# Mutating a nanobody against a RelE/ParE family toxin

The target is a type II toxin-antitoxin system RelE/ParE family toxin from Bacillota.

Target sequence: MYSLVLSKSSQKFLKKISDKGLMDKIRTELARIKEDYTIGSRKTGDLKGFWSLDVYYNKTNYEICYELIEDKGKFILVVLIGTRENFYKEVKRYIKTKH

Starting nanobody, numbered sequentially: QVQLVESGGGLVQAGGSLRLSCAASGRTFSDLTVGWFRQAQGKEREFVATIGWSGGRTYYTNSVKGRFTISRDDATNTVYLQMNSLKPEDTAIYYCAASDFVFRDDPSDEAFYEYWGQGTQVTVSS

In silico complex, binder last:
Amino acid sequence: MYSLVLSKSSQKFLKKISDKGLMDKIRTELARIKEDYTIGSRKTGDLKGFWSLDVYYNKTNYEICYELIEDKGKFILVVLIGTRENFYKEVKRYIKTKH
Amino acid sequence: QVQLVESGGGLVQAGGSLRLSCAASGRTFSDLTVGWFRQAQGKEREFVATIGWSGGRTYYTNSVKGRFTISRDDATNTVYLQMNSLKPEDTAIYYCAASDFVFRDDPSDEAFYEYWGQGTQVTVSS
């Protein structure tokens, strides 16, 4: 079982949530990823190496982007949580700044 | 499922010390981030301290730095808050809280924590 680590960007997203139902839904899905990271979709192309899980709540699509890190122990880094709009652009920005 | 139980609260004079304990049942603390929050009468609940999973980083709110120490004992599945140099303003109900997540930034938002104890009263008399 991998530890699940929230990035600074993911923590900022969670801090902005005022809807308790949305917070509970996202926490539940993060716990599911921690138990089995393969429940999401493995990304390809420009996003190779990342996974995403779609979360539908109250007519809004949210997406959780995460990656497996094995450098200093095995953990899942939740890179970004956000609305589906512009999500691809935000993940690509993360990739550029990480390198 | 995690059930958290706090203990060690009580009445103490200013300048005194107390050690709070938080025990978990159902799961080990070794894969949880554990923290302490407190709520004084008439105030919102506030962050006190957190300790990450085994060997993890500690974080303290500024008003308790140097006086409070959070620690964990994985052998007894217990997290402690050692409170020294207590002040009347430390009077509050202290809550143990836990999260399945490891935080890379400020862990002080109570919304990050999904498991909560019932609280233990600490009263510091002047």
């Amino acid at each position: 079982m991998y530890s699940l680590v929230l990035s600074k960007s993911s923590q900022k997203f969670l801090k902005k949530i005022s809807d308790k139902g949305l917070m509970d839904k996202i926490r539940t899905e993060l716990a599911r990823i921690k138990e089995d990271y393969t429940i999401g979709s493995r990304k390809t192309g420009d996003l190779k190496g990342f996974w995403s899980l779609d979360v539908y709540y109250n007519k809004t699509n949210y997406e959780i982007c995460y990656e497996l890190i094995e450098d200093k122990g095995k953990f899942i880094l939740v890179v970004l949580i956000g609305t589906r709009e512009n999500f691809y652009k935000e993940v690509k920005r993360y990739i550029k700044t990480k390198h | 499922q995690v059930q958290l139980v706090e203990s060690g609260g009580g009445l103490v004079q200013a300048g005194g010390s107390l050690r709070l304990s938080c025990a978990a049942s159902g799961r080990t603390f070794s894969d949880l981030t554990v923290g302490w929050f407190r709520q004084a009468q008439g105030k919102e609940r506030e962050f006190v301290a957190t300790i990450g999973w085994s060997g993890g980083r500690t974080y303290y709110t500024n008003s308790v730095k140097g006086r409070f120490t959070i620690s964990r004992d994985d052998a007894t599945n217990t997290v402690y808050l050692q409170m020294n140099s207590l002040k009347p303003e430390d009077t509050a109900i202290y809550y143990c809280a836990a999260s399945d997540f490891v935080f890379r930034d400020d862990p002080s938002d109570e919304a990050f924590y999904e498991y909560w104890g019932q609280g233990t009263q600490v009263t510091v008399s002047s």

Every structure and outcome here comes from computational prediction, not from an experiment.

## CDR3 and its neighbours

Q: Binder Asp105 rests on target Lys8 and hydrogen-bonds through its backbone to Gln11, while binder Phe112 lies against target Gln11 and Leu14. What happens to predicted affinity with D105S and F112D?

A: It falls, so the starting design remains the current lead. The candidate has no reliable pose. Putting a charge beside a target leucine may be costly, but the two mutations cannot be separated.

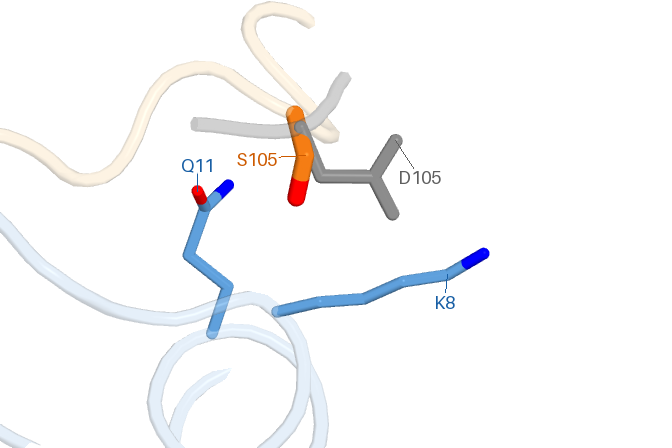
D105S near target Lys8 and Gln11, overlaid on the earlier pose, with the old side chain gray, the new one orange and target residues blue. Throughout, dashed lines are the polar contacts of just the one model drawn; some don't hold up in repeat predictions, and the text doesn't count them.

Q: Binder Phe101 nestles among target Leu4, Leu6, Arg27 and Leu30, and binder Phe103 covers target Leu6 and Gln11. Keep, cut or indifferent on F101H with F103N?

A: Cut; predicted binding worsens. The complex becomes uncertain, plausibly because polar side chains suit this leucine-rich surface poorly.

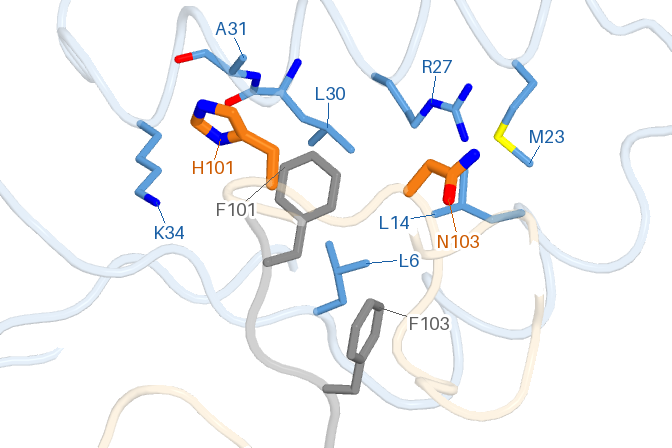
F101H and F103N overlaid on the earlier pose, near target Leu6, Arg27 and Leu30.

Q: True or false: F103L and D105A, changing the binder's contacts with target Leu6, Lys8 and Gln11, would cost predicted binding.

A: True, some is lost, and no dependable pose emerges. Leucine is still hydrophobic, so the missing ring or the missing acid may be responsible.

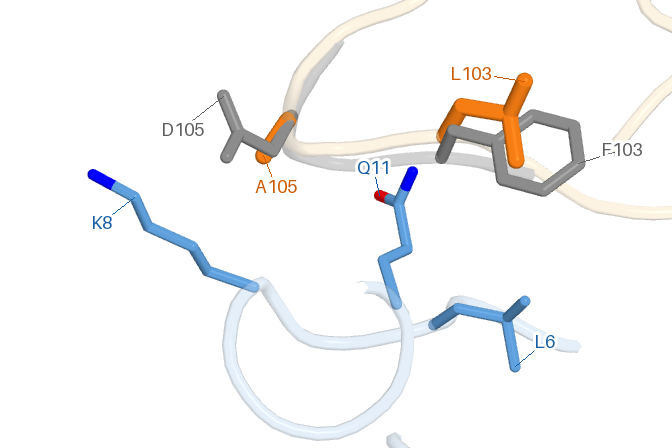
F103L and D105A with target Leu6, Lys8 and Gln11.

Q: Binder Arg104 leans on target Val5 and Leu77, with a backbone bond to Gln11; binder Tyr113 only grazes target Arg27. True or false: the R104P, Y113D candidate is predicted to bind less tightly than the current lead.

A: True. Its placement is unresolved. Proline restricts the backbone and lacks an amide hydrogen, which could disturb the loop beside the target's first strand.

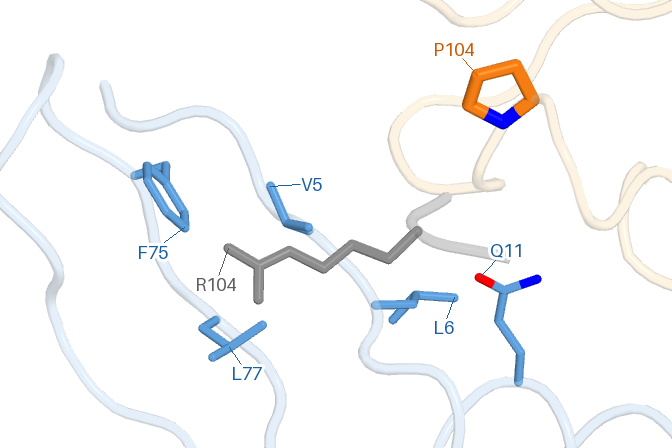
R104P overlaid on the earlier pose, near target Val5, Gln11 and Leu77.

Q: How would F103V and Y113S change the modelled interaction, given the binder rings they remove from target Leu6 and Gln11 and from the fringe of Arg27?

A: They would weaken it. No pose is trustworthy, though valine may be too short to cover what Phe103 covers.

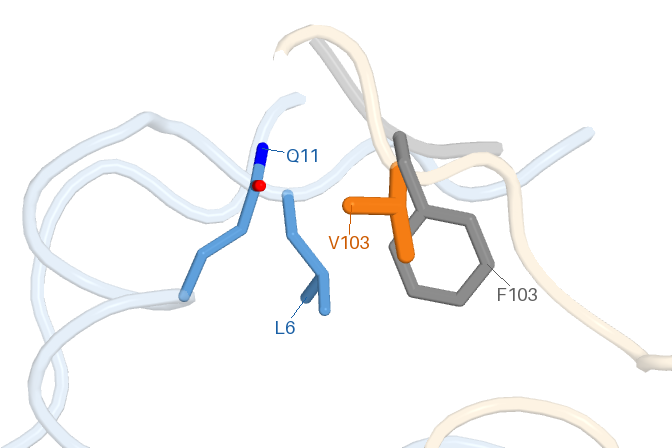
F103V with target Leu6 and Gln11.

Q: In CDR1, the backbone of binder Asp31 bonds to target Lys34, while binder Arg104 lies over target Val5 and Leu77. What happens to predicted affinity with D31S and R104H?

A: It drops, without a settled pose to explain why. Losing an acid near a lysine is one possibility.

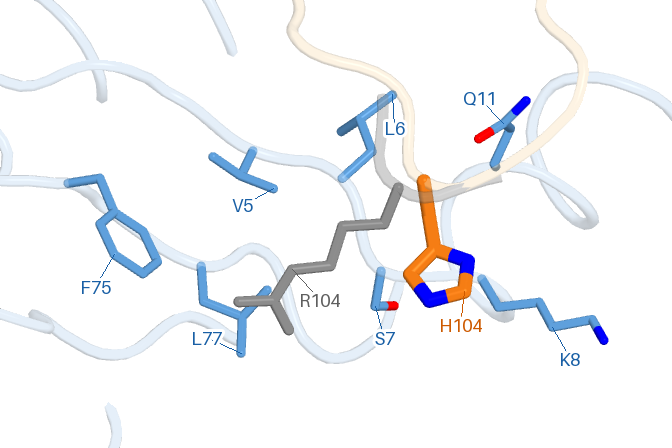
R104H with target Val5, Leu6, Gln11 and Leu77.

Q: What is the call on R104E and F112L, which replace the binder's arginine on target Val5 and Leu77 and its ring on target Gln11 and Leu14?

A: Keep; predicted binding improves greatly, and this becomes the current lead. Binder Glu104 pairs backbone to backbone with target Leu6, touches Ser7, hydrogen-bonds to the backbone of Lys8 and retains the Gln11 bond. Binder Leu112 only brushes target Gln11, Lys15 and Arg27. The new bonds suggest that glutamate anchors the loop, although neither mutation is tried alone.

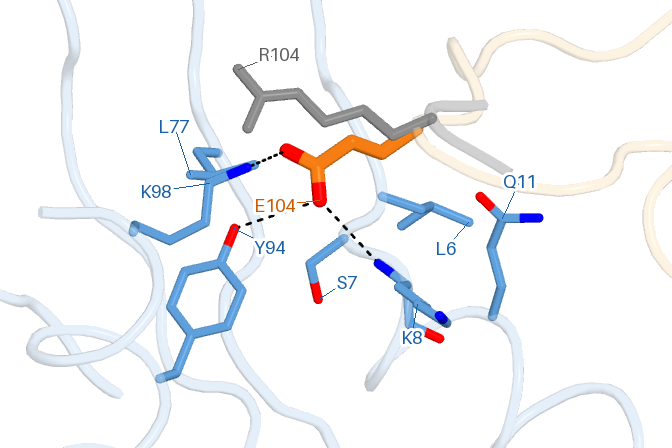
R104E with target Leu6, Ser7, Lys8 and Gln11.

## The target's helices and first strand

Q: Binder Glu114 sits against target Arg27. True or false: E114R would cost predicted binding.

A: True, binding is expected to suffer. The new arginine merely skims target Arg27, Thr28 and Ala31, probably because like charges repel.

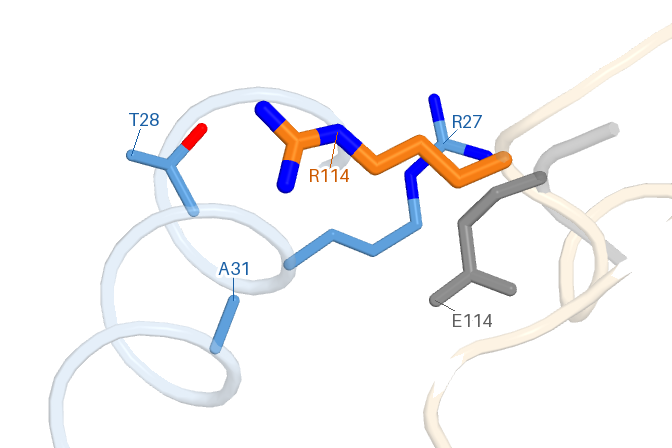
E114R with target Arg27, Thr28 and Ala31.

Q: Binder Ser54, in CDR2, has no lasting target contact, and binder Asp105 meets target Lys8 and Gln11. True or false: the S54R, D105S candidate is predicted to bind less tightly than the current lead.

A: True. Binder Arg54 finds no stable partner and Ser105 keeps the old contacts, so contacts do not explain it. Both mutations make the binder more positive, which may suit this basic surface poorly.

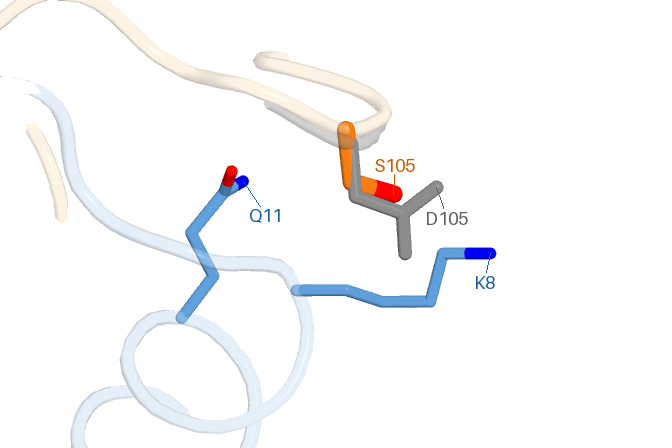
D105S with target Lys8 and Gln11.

Q: Binder Val102 pairs with the backbone of target Leu4 and Leu6 and touches Val5. How would V102N, together with D105S beside target Lys8 and Gln11, change the modelled interaction?

A: They would weaken it. Binder Asn102 preserves the pairing but loses target Val5, while Ser105 adds a hydrogen bond to target Gln11. That bond may not make up for the lost packing or charge.

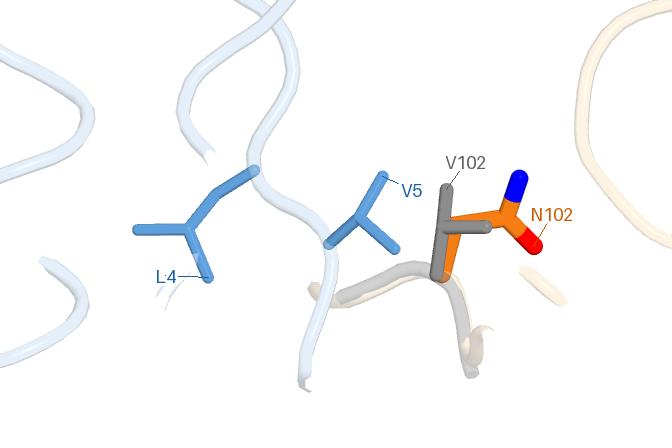
V102N with target Leu4 and Val5.

Q: Binder Asp31 now only skirts target Lys34, and the backbone of binder Asp106 bonds to target Gln11 and Lys15. What happens to predicted affinity with D31Y and D106E?

A: It falls. Binder Tyr31 makes no consistent contact, and Glu106 loses both bonds, hardly reaching target Gln11. Glutamate keeps the charge, so aspartate's shorter reach may help shape this turn.

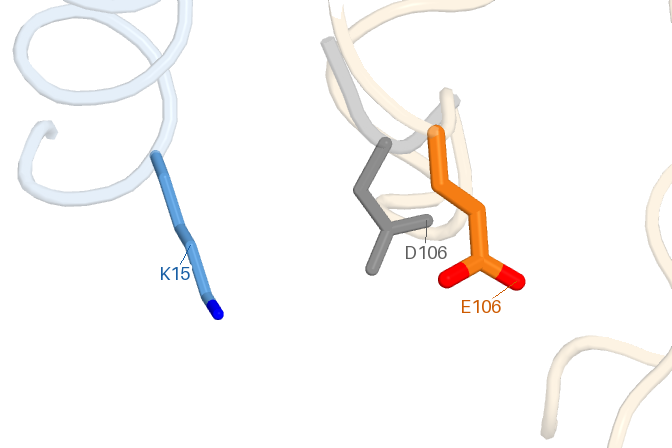
D106E with target Lys15.

Q: Binder Phe101 contacts target Leu4, Leu6 and Leu30, and binder Val102 runs along the target strand at Val5. Keep, cut or indifferent on F101Y with V102I?

A: Cut; predicted binding worsens sharply, leaving no credible pose. A hydroxyl among leucines, or extra bulk beside the strand, could be the cause.

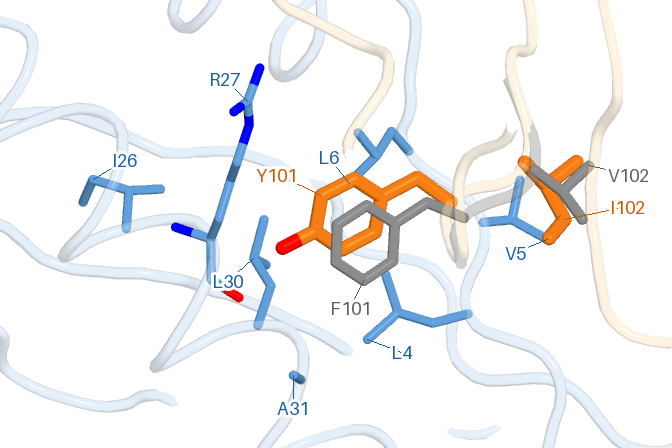
F101Y and V102I overlaid on the earlier pose, near target Leu4, Val5, Leu6 and Leu30.

Q: True or false: V102N and F103Y, at the binder's pairing with target Leu4 and Leu6 and its ring on target Leu6 and Gln11, would cost predicted binding.

A: False; the candidate gains predicted binding and becomes the current lead. Both positions retain their contacts, including target Val5. Binder Trp53 in CDR2 now reaches target Val5 and Phe75, while binder Glu104 gives up its bond to target Gln11. The added packing may explain the gain. Since V102N also appears in a weaker candidate, its effect may depend on its partner.

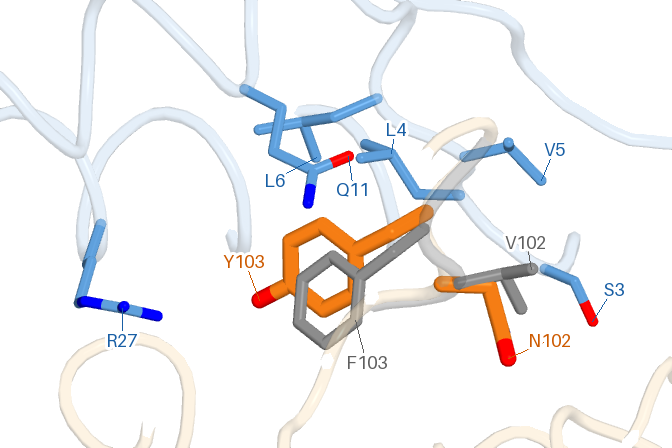
V102N and F103Y with target Leu4, Val5, Leu6 and Gln11.

Q: Binder Glu104 engages target Leu6, Ser7 and the Lys8 backbone, and binder Ala111 has a backbone bond to target Arg27. True or false: the E104L, A111D candidate is predicted to bind less tightly than the current lead.

A: True, by a wide margin. Binder Leu104 touches target Val5 and Ser7 and still pairs with Leu6, but its side chain cannot bond to Lys8. Binder Asp111 keeps the backbone bond. The missing hydrogen bond is a likely contributor, though the new acid may also hurt.

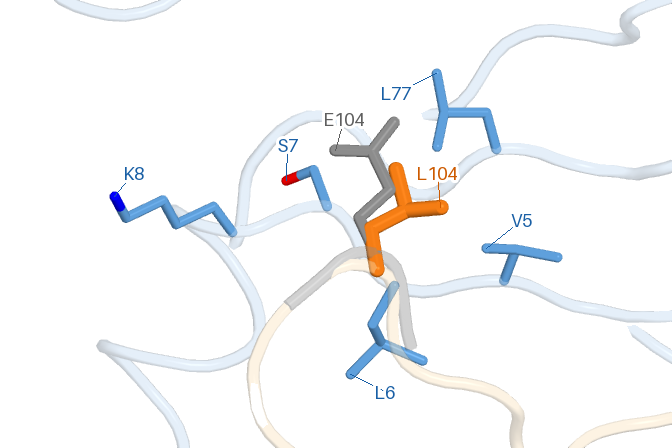
E104L with target Val5, Leu6, Ser7 and Lys8.

Q: Binder Phe101 now spans target Leu4, Leu6, Arg27, Leu30 and Ala31, and the backbone of binder Leu112 bonds to target Arg27. How would F101V and L112I change the modelled interaction?

A: They would weaken it greatly. The pose is in doubt, but valine probably leaves much of the ring's space empty.

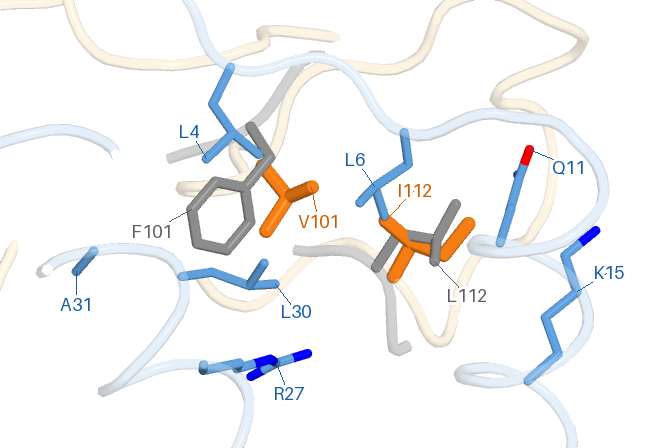
F101V and L112I with target Leu4, Leu6, Lys15, Arg27 and Leu30.

Q: Binder Asp31 forms a salt bridge with target Lys34, and binder Phe101 lies between the target's strand and its Arg27 helix. What happens to predicted affinity with D31Q and F101Y?

A: It falls steeply. Binder Gln31 loses its partner, and Tyr101 keeps the three target leucines but not Arg27 or Ala31. Binder Leu112 gains target Lys15, but binder Asp100 loses its bond to target Lys34, and binder Glu114 its salt bridge to target Arg27. The hold on that helix seems to loosen.

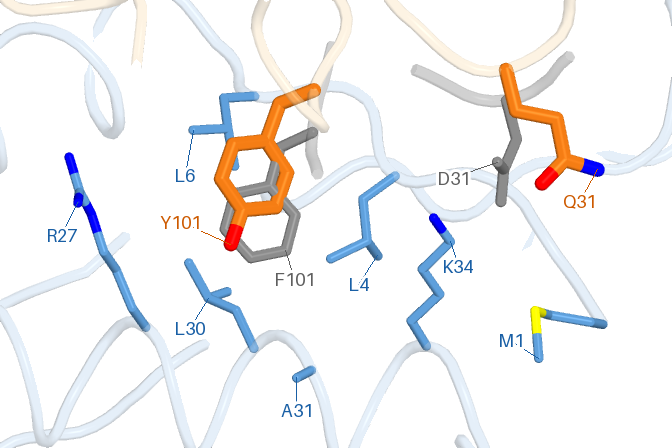
D31Q and F101Y with target Leu4, Leu6, Arg27, Leu30 and Lys34.

Q: Binder Ala111 meets the target through a backbone bond to Arg27. What is the call on A111V?

A: Keep; predicted binding improves, making this the current lead. Binder Val111 retains the bond, and both it and Leu112 now rest on target Lys15. Contact with the lysine's hydrocarbon stem apparently outweighs the loss of binder Glu114's salt bridge to target Arg27.

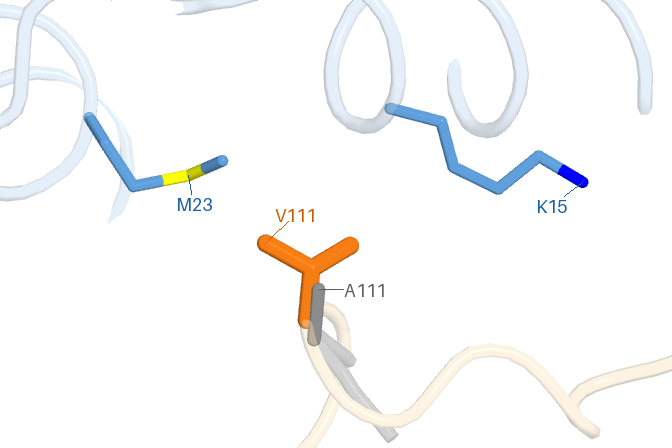
A111V with target Lys15 and Met23.

## The whole interface

The best design carries V102N, F103Y, R104E, A111V and F112L. It is predicted to bind far better than the start, with a confidently modelled interface.

Final sequence: QVQLVESGGGLVQAGGSLRLSCAASGRTFSDLTVGWFRQAQGKEREFVATIGWSGGRTYYTNSVKGRFTISRDDATNTVYLQMNSLKPEDTAIYYCAASDFNYEDDPSDEVLYEYWGQGTQVTVSS

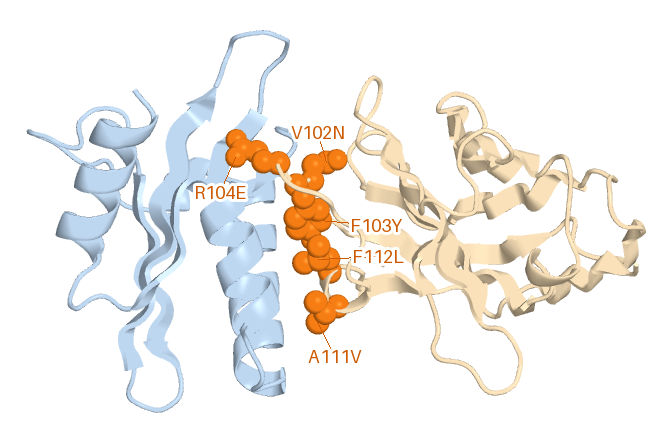
The final complex, with the target pale blue, the binder pale orange and the mutated side chains as orange spheres.

The predictions favor a CDR3 that pairs with the target's first strand through the backbone of binder positions 102 and 104, supported by Trp53 on target Val5 and Phe75. They favor phenylalanine at binder position 101, among the target's leucines, and an aromatic ring at 103, over target Leu6 and Gln11. Glutamate suits binder position 104, where it can bond to the backbone of target Lys8, and modest hydrophobic side chains suit 111 and 112, beside target Lys15.

Around this core, the predictions favor keeping the binder's acids at 31, 105, 106 and 114, facing a target surface rich in lysine and arginine. Avoid a positive charge opposite target Arg27. Be wary of replacing binder Phe101, shrinking the ring at 103, or putting proline or leucine at 104, though these warnings rest on paired mutations and are less certain.